Student: The target is uL11, a protein of the large ribosomal subunit, from Pseudomonadota. Its sequence is: MAKKVQAYVKLQVAAGMANPSPPVGPALGQQGVNIMEFCKAFNARTESLEKGLPIPVVITVYADRSFTFVTKTPPAAVLLKKQQVSNQVPVNRTRIKWVK

The starting design is a 75-residue minibinder: PSPVERELDILEKDVEAFKRDFEDKTIREFFEPVLSWAYELLEQADEDDVELRRRLRRAIRSLEELIEEARRQNQ

Folding the sequences together gives this model.
Amino acid sequence: MAKKVQAYVKLQVAAGMANPSPPVGPALGQQGVNIMEFCKAFNARTESLEKGLPIPVVITVYADRSFTFVTKTPPAAVLLKKQQVSNQVPVNRTRIKWVK
Amino acid sequence: PSPVERELDILEKDVEAFKRDFEDKTIREFFEPVLSWAYELLEQADEDDVELRRRLRRAIRSLEELIEEARRQNQ
Repeated sequence: MAKKVQAYVKLQVAAGMANPSPPVGPALGQQGVNIMEFCKAFNARTESLEKGLPIPVVITVYADRSFTFVTKTPPAAVLLKKQQVSNQVPVNRTRIKWVK
Repeated sequence: PSPVERELDILEKDVEAFKRDFEDKTIREFFEPVLSWAYELLEQADEDDVELRRRLRRAIRSLEELIEEARRQNQ
């Protein structure tokens, strides 16, 4: 981590279906992030999931325009609860099982 | 700049990246979603904004050409 955080971008993206159109393109384009690289990385990371499953993602944008991201894979039973209410809080919930 | 123009700025950059990296077949799946986005922007664009609409139609033509070329290579 050689950079200061510039922004956090919180989206829901369909598994395996990220593409440079809205909401991904405008959200990341405003931050200067390589939109194509994100879409490819997200689709690769979610390829084992049901295609089209809405996946909450938090993208950390750094000052040099690089990024990292964390995806959540909510169980269906808890999908209705809290995953959409956090719009600025760092994601470190136990519902996220993969390591960043 | 209008919201449509801001999105078009981004969309035009996407199209230039598609042209630059056309040989990377992994991005070709993105052509159609971006084409759909361009049509949505054209519907939202002010009918009197001739320059904005011209940019949108040019982007649409470029995307259609990219899609057609990708299809020719797969046939």

Where does it sit on the target?

Tutor: The site spans a proline-rich target loop, Ala18 to Pro22, and helical positions including Pro26, Gly29, Met36 and Lys40. The binder faces it with its first two helices and the loop between them. Every structure and outcome here is a computed prediction, and none is a laboratory measurement. Each variant is compared with the parent, meaning the best design so far.

Student: Is asparagine in place of the binder's Ile10 an improvement or a regression?

Tutor: A large predicted regression. Ile10, on the first helix, rests against the target's Pro26 and Gly29, and with asparagine the binder cannot be placed reliably. A polar amide is probably a poor partner for a proline ring and the flat surface at a glycine.

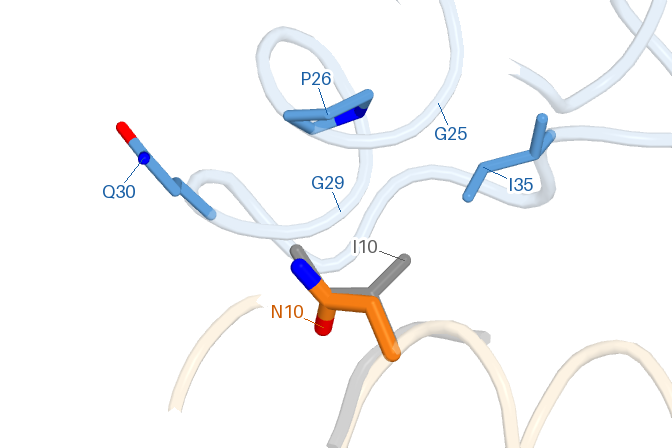
Asparagine in place of Ile10 is overlaid on the parent's pose near target Pro26 and Gly29, with the old side chain gray, the new one orange and target residues blue. Each close-up shows one of several predicted models, with close polar atoms joined by dashes; some don't hold up in repeat predictions, and the text doesn't count them.

Student: Would ordering alanine in place of Glu7 give me a better binder?

Tutor: No, it is predicted to be far worse. Glu7, also on the first helix, lies against target Pro26, and the variant has no dependable pose. Glutamate has a nonpolar stem beneath its charge, and alanine may be too short to cover the ring.

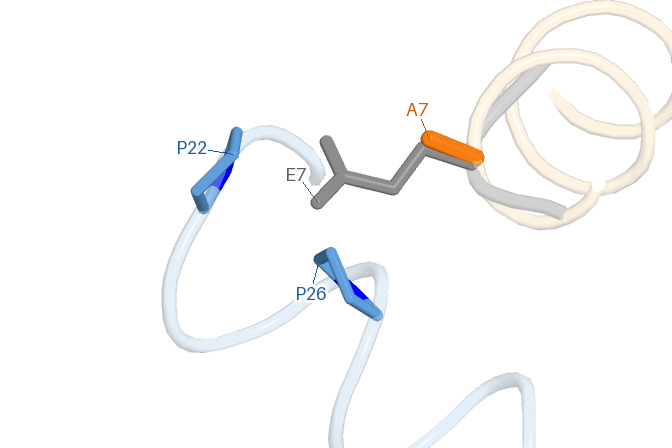
Alanine in place of Glu7 is overlaid on the parent's pose beside target Pro22 and Pro26.

Student: What does glutamine in place of Glu7 do to binding?

Tutor: Predicted binding becomes much weaker. Glutamine could in principle reach target Pro26 as glutamate does, yet no convincing complex emerges. Length alone therefore cannot explain both mutations. The charge may matter, though the contacts do not show why.

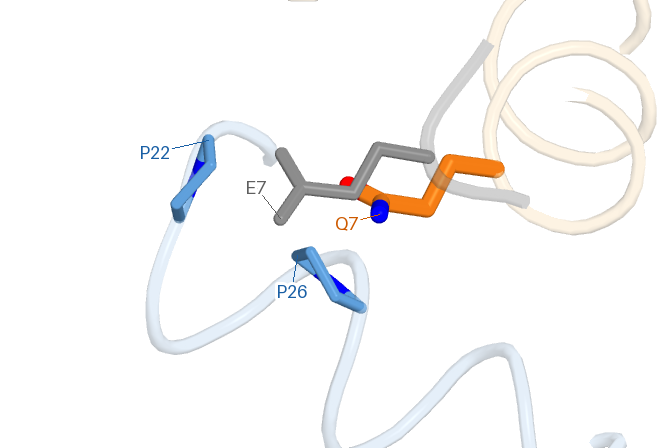
Glutamine in place of Glu7 is shown with target Pro22 and Pro26.

Student: Does arginine in place of Lys13 improve on the parent or set it back?

Tutor: It improves predicted binding and is carried forward. Lys13, on the first helix, has no consistent partner, whereas arginine forms a hydrogen bond to the backbone of target Gly29. Its longer reach and broad guanidinium group plausibly suit an exposed carbonyl. The gain comes even though binder Phe30 loses contact with target Lys40, and binder Trp37 with target Pro20.

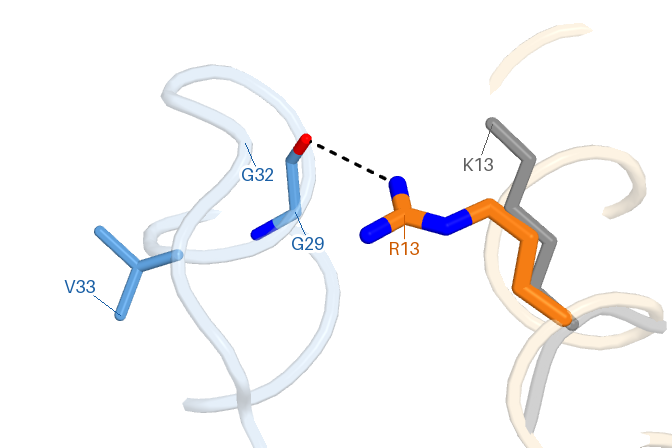
Arginine in place of Lys13 is shown with target Gly29, Gly32 and Val33.

Student: Would I get a better binder with proline in place of Arg13?

Tutor: No, a far worse one is expected. Proline cannot donate the hydrogen bond to target Gly29, and the binder's placement becomes uncertain. It also lacks a backbone amide hydrogen, so it may distort the first helix.

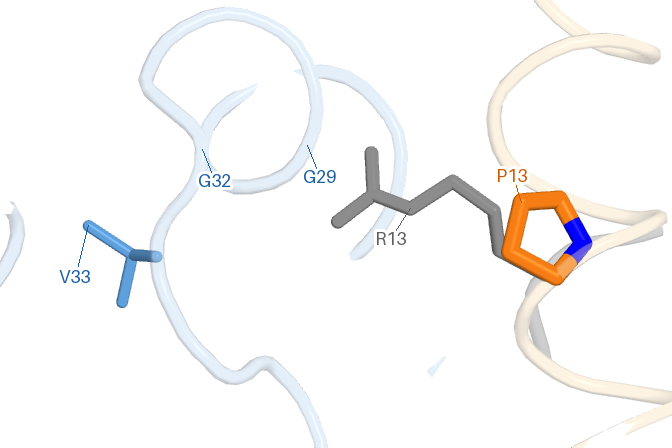
Proline in place of Arg13 is overlaid on the parent's pose near target Gly29, Gly32 and Val33.

Student: What consequence does glutamate in place of Asp21 have?

Tutor: Predicted binding becomes much stronger, and this variant is the new parent. Aspartate, late in the first helix, makes no lasting contact, but glutamate forms a salt bridge with target Lys40. The extra methylene probably brings the same charge within reach. Meanwhile, target Met36 gains contact with binder Ile27 and loses it with binder Asp14.

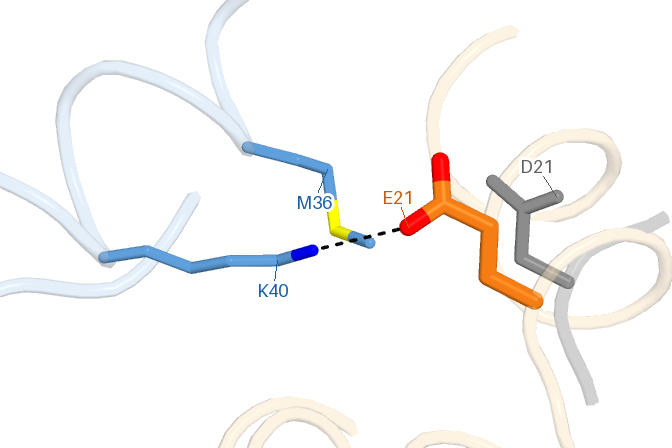
Glutamate in place of Asp21 is shown with target Met36 and Lys40.

Student: Is lysine in place of Glu29 a step forward or back?

Tutor: A long step back in the prediction. Glu29, on the second helix, only grazes target Asn43, yet the variant has no trustworthy pose. Reversing the charge may be unfavorable near a lysine-bearing surface, but so slight a contact does not explain the loss.

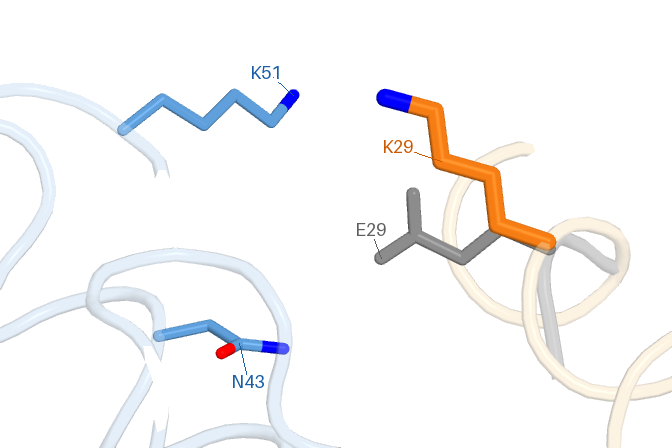
Lysine in place of Glu29 is overlaid on the parent's pose near target Asn43 and Lys51.

Student: Would ordering leucine in place of Ile27 get me a better binder?

Tutor: No, the computed result is far worse. In the parent, Ile27 on the second helix nestles against target Met36 and Lys40, while with leucine the docking is unresolved. Both are hydrophobic and equal in size, so the position of the branch seems to matter.

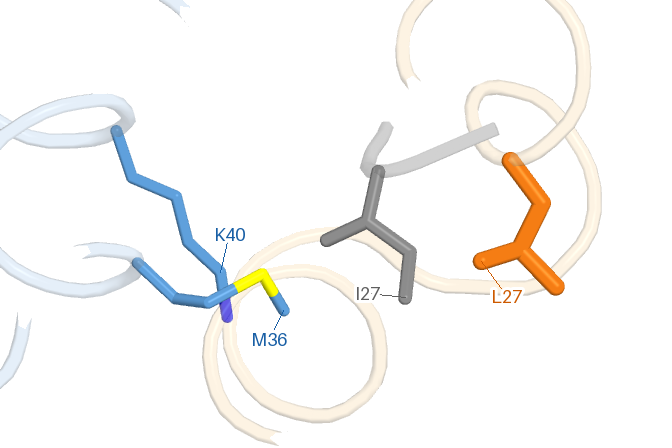
Leucine in place of Ile27 is overlaid on the parent's pose beside target Met36 and Lys40.

Student: How does serine in place of Ile10 affect binding?

Tutor: Modelled binding becomes much weaker. No reliable arrangement replaces isoleucine's fit against target Pro26 and Gly29. Serine, like asparagine, is smaller and more polar, which suggests that this patch needs nonpolar bulk.

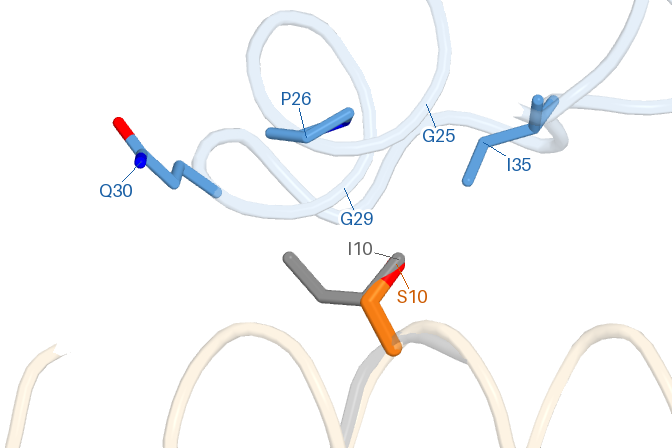
Serine in place of Ile10 is overlaid on the parent's pose near target Pro26, Gly29 and Ile35.

Student: Is valine in place of Glu21 an improvement or a regression?

Tutor: A predicted regression. The salt bridge to target Lys40 disappears, and valine merely brushes target Met36, which also loses its contact with binder Phe30. A small hydrophobic group apparently cannot make up for the charge pair.

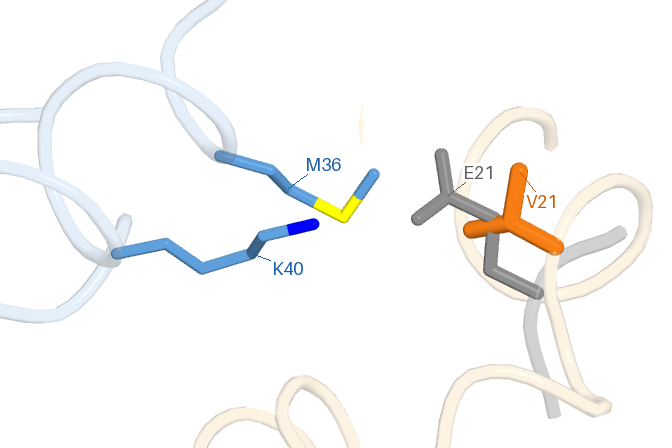
Valine in place of Glu21 is shown with target Met36 and Lys40.

Student: Would tyrosine in place of Trp37 give me a better binder?

Tutor: No, it is expected to be far worse. Trp37, on the second helix, spreads across target Ser21, Pro22 and Pro26, and the tyrosine variant finds no clear pose. Aromatic faces pair well with prolines, but a single ring is probably too small for this stretch.

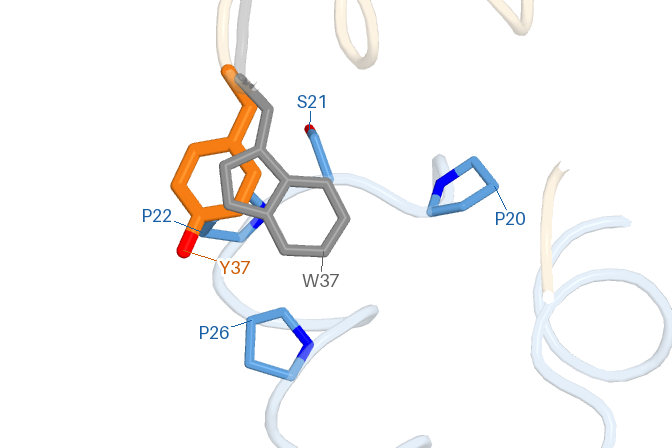
Tyrosine in place of Trp37 is overlaid on the parent's pose with target Pro20, Ser21, Pro22 and Pro26.

Student: What happens to binding with valine in place of Phe30?

Tutor: It is predicted to weaken sharply. From the second helix, Phe30 bridges the target's loop at Asn19 and Pro20 and its helix at Met36 and Cys39. With valine the complex is poorly defined, suggesting that hydrophobicity without the ring's reach is insufficient.

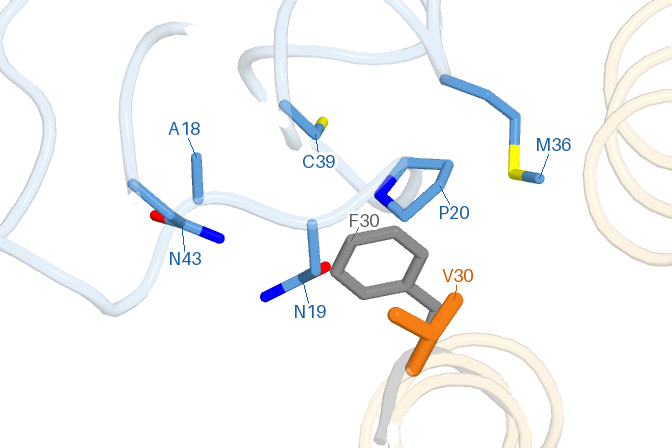
Valine in place of Phe30 is overlaid on the parent's pose among target Asn19, Pro20, Met36 and Cys39.

Student: And is threonine in place of Phe30 a gain or a loss?

Tutor: A large predicted loss, again without a credible pose. Threonine resembles valine in shape but carries a hydroxyl, so it presumably leaves the same gap between target Pro20 and Met36 while adding polarity.

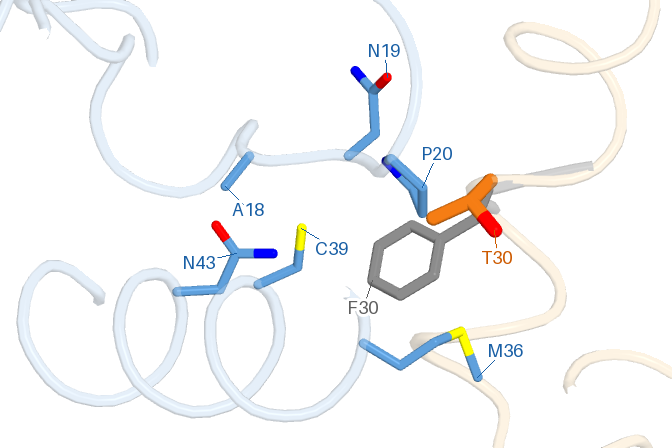
Threonine in place of Phe30 is overlaid on the parent's pose among target Asn19, Pro20, Met36 and Cys39.

Student: Would I do better by ordering valine in place of Phe18?

Tutor: No, predicted binding is far worse. Phe18 presses on target Pro20 and Met36 from the first helix, and with valine the binder's position is in doubt. The short side chain probably cannot span both residues.

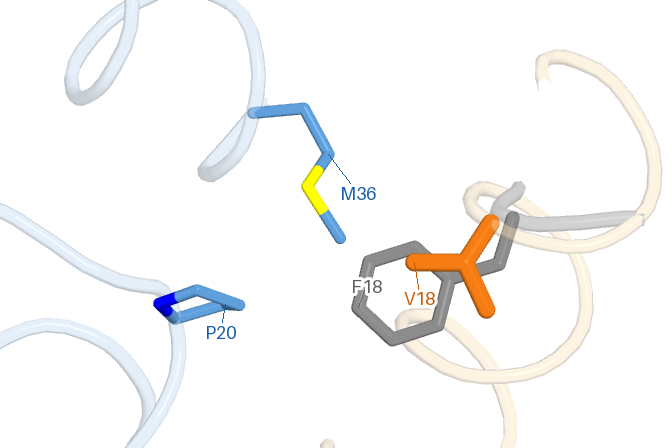
Valine in place of Phe18 is shown with target Pro20 and Met36.

Student: What is the effect of tyrosine in place of Glu21?

Tutor: Computed binding becomes weaker. Tyrosine gives up the salt bridge with target Lys40 and finds no stable contact of its own. Taken with aspartate and valine, it suggests that this position needs both negative charge and sufficient length.

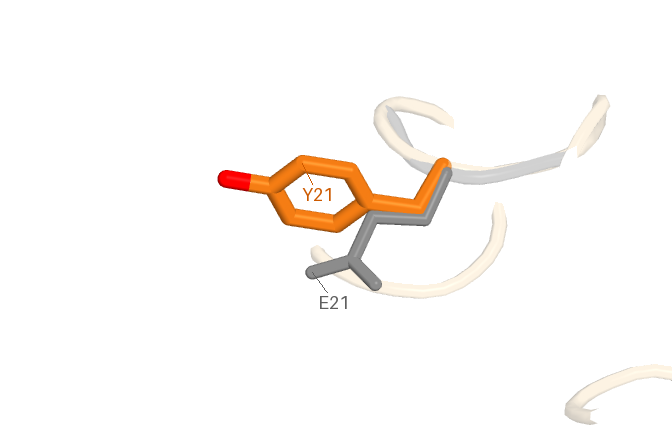
Tyrosine in place of Glu21 is shown with the parent overlaid on the variant's pose.

Student: Is lysine in place of Phe30 an improvement or a regression?

Tutor: A large regression is predicted. The ring that lies against target Asn19, Pro20, Met36 and Cys39 is gone, and no placement is convincing. Like valine and threonine, lysine lacks a broad flat face, and its charge may also sit badly near target Lys40.

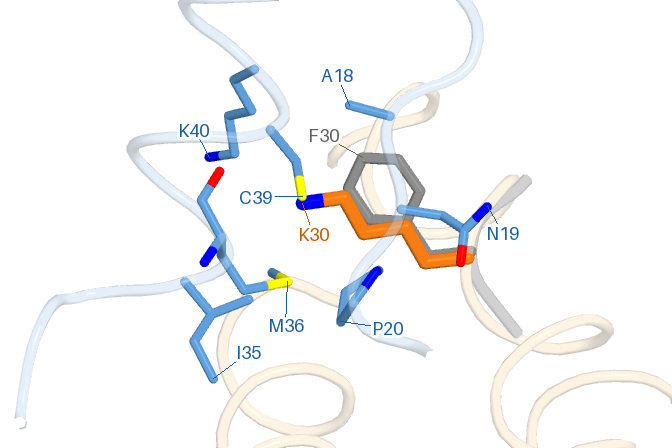
Lysine in place of Phe30 is overlaid on the parent's pose near target Pro20, Met36, Cys39 and Lys40.

Student: Would asparagine in place of Ile10 give a better binder in the present parent?

Tutor: No, it is again predicted to be far worse, with no secure pose. Arg13 and Glu21 apparently cannot compensate for losing isoleucine's packing against target Pro26 and Gly29.

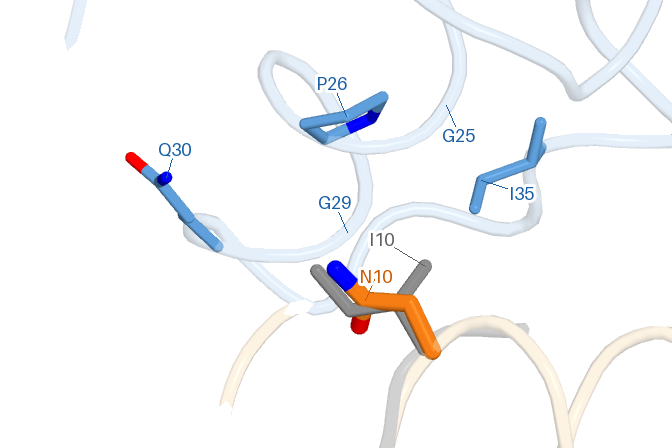
Asparagine in place of Ile10 is overlaid on the present parent's pose near target Pro26 and Gly29.

Student: What consequence does valine in place of Asp14 have?

Tutor: Predicted binding becomes stronger, and the mutation is kept. At this first-helix position, both the parent's aspartate and the new valine touch target Pro20. Valine probably suits that nonpolar ring better and avoids the cost of partly burying a charge. Binder Trp37 also regains its contact with Pro20.

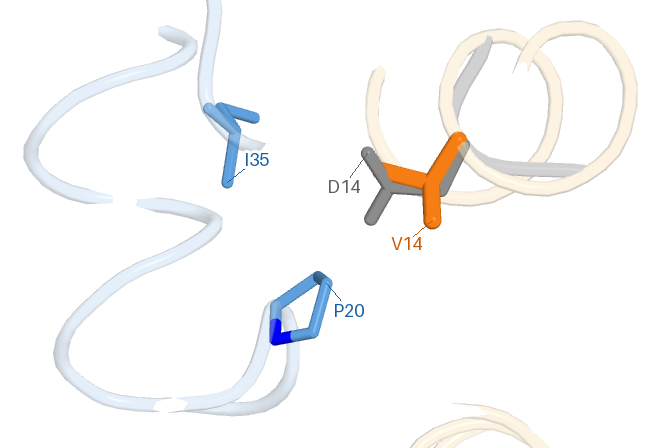
Valine in place of Asp14 is shown with target Pro20 and Ile35.

Student: Which design comes out best overall?

Tutor: The one combining Arg13, Val14 and Glu21. Its interface is confidently modelled, and it is predicted to bind far better than the starting design. Its sequence is: PSPVERELDILERVVEAFKREFEDKTIREFFEPVLSWAYELLEQADEDDVELRRRLRRAIRSLEELIEEARRQNQ

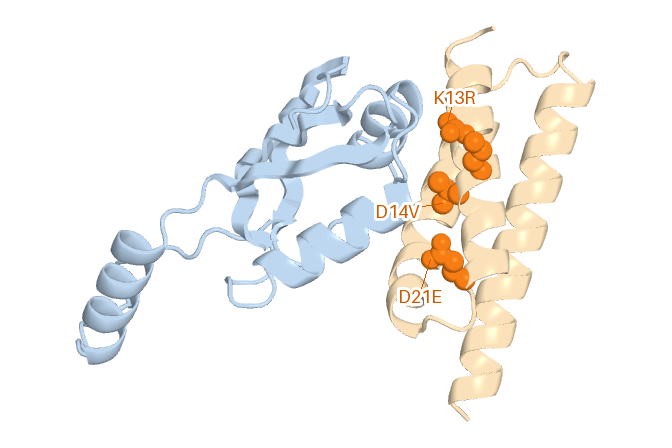
The whole final complex is shown with the target pale blue, the binder pale orange, and the binder's Arg13, Val14 and Glu21 side chains as orange spheres.

Student: So what does this target want from a binder?

Tutor: The predictions favor a closely fitted nonpolar center. The binder's Phe18 and Phe30 cover target Pro20 and Met36, and its Trp37 spans target Pro20 to Pro22 and Pro26. Branched hydrophobic side chains fill in around these rings: binder Ile10 on target Pro26 and Gly29, Val14 on Pro20, and Ile27 on Met36 and Lys40.

Around that center, they favor long charged side chains, with binder Arg13 reaching the backbone of target Gly29 and binder Glu21 pairing with target Lys40. The binder's loop residue Asp24 also pairs with that lysine, though no variant tests it. Glutamate is preferred at binder positions 7 and 29 too, for less clear reasons.

They disfavor shrinking or removing the aromatic rings, making position 10 polar, putting proline at 13, or giving up those glutamates. Even mild-looking mutations, such as leucine in place of Ile27 or glutamine in place of Glu7, are predicted to cost a great deal.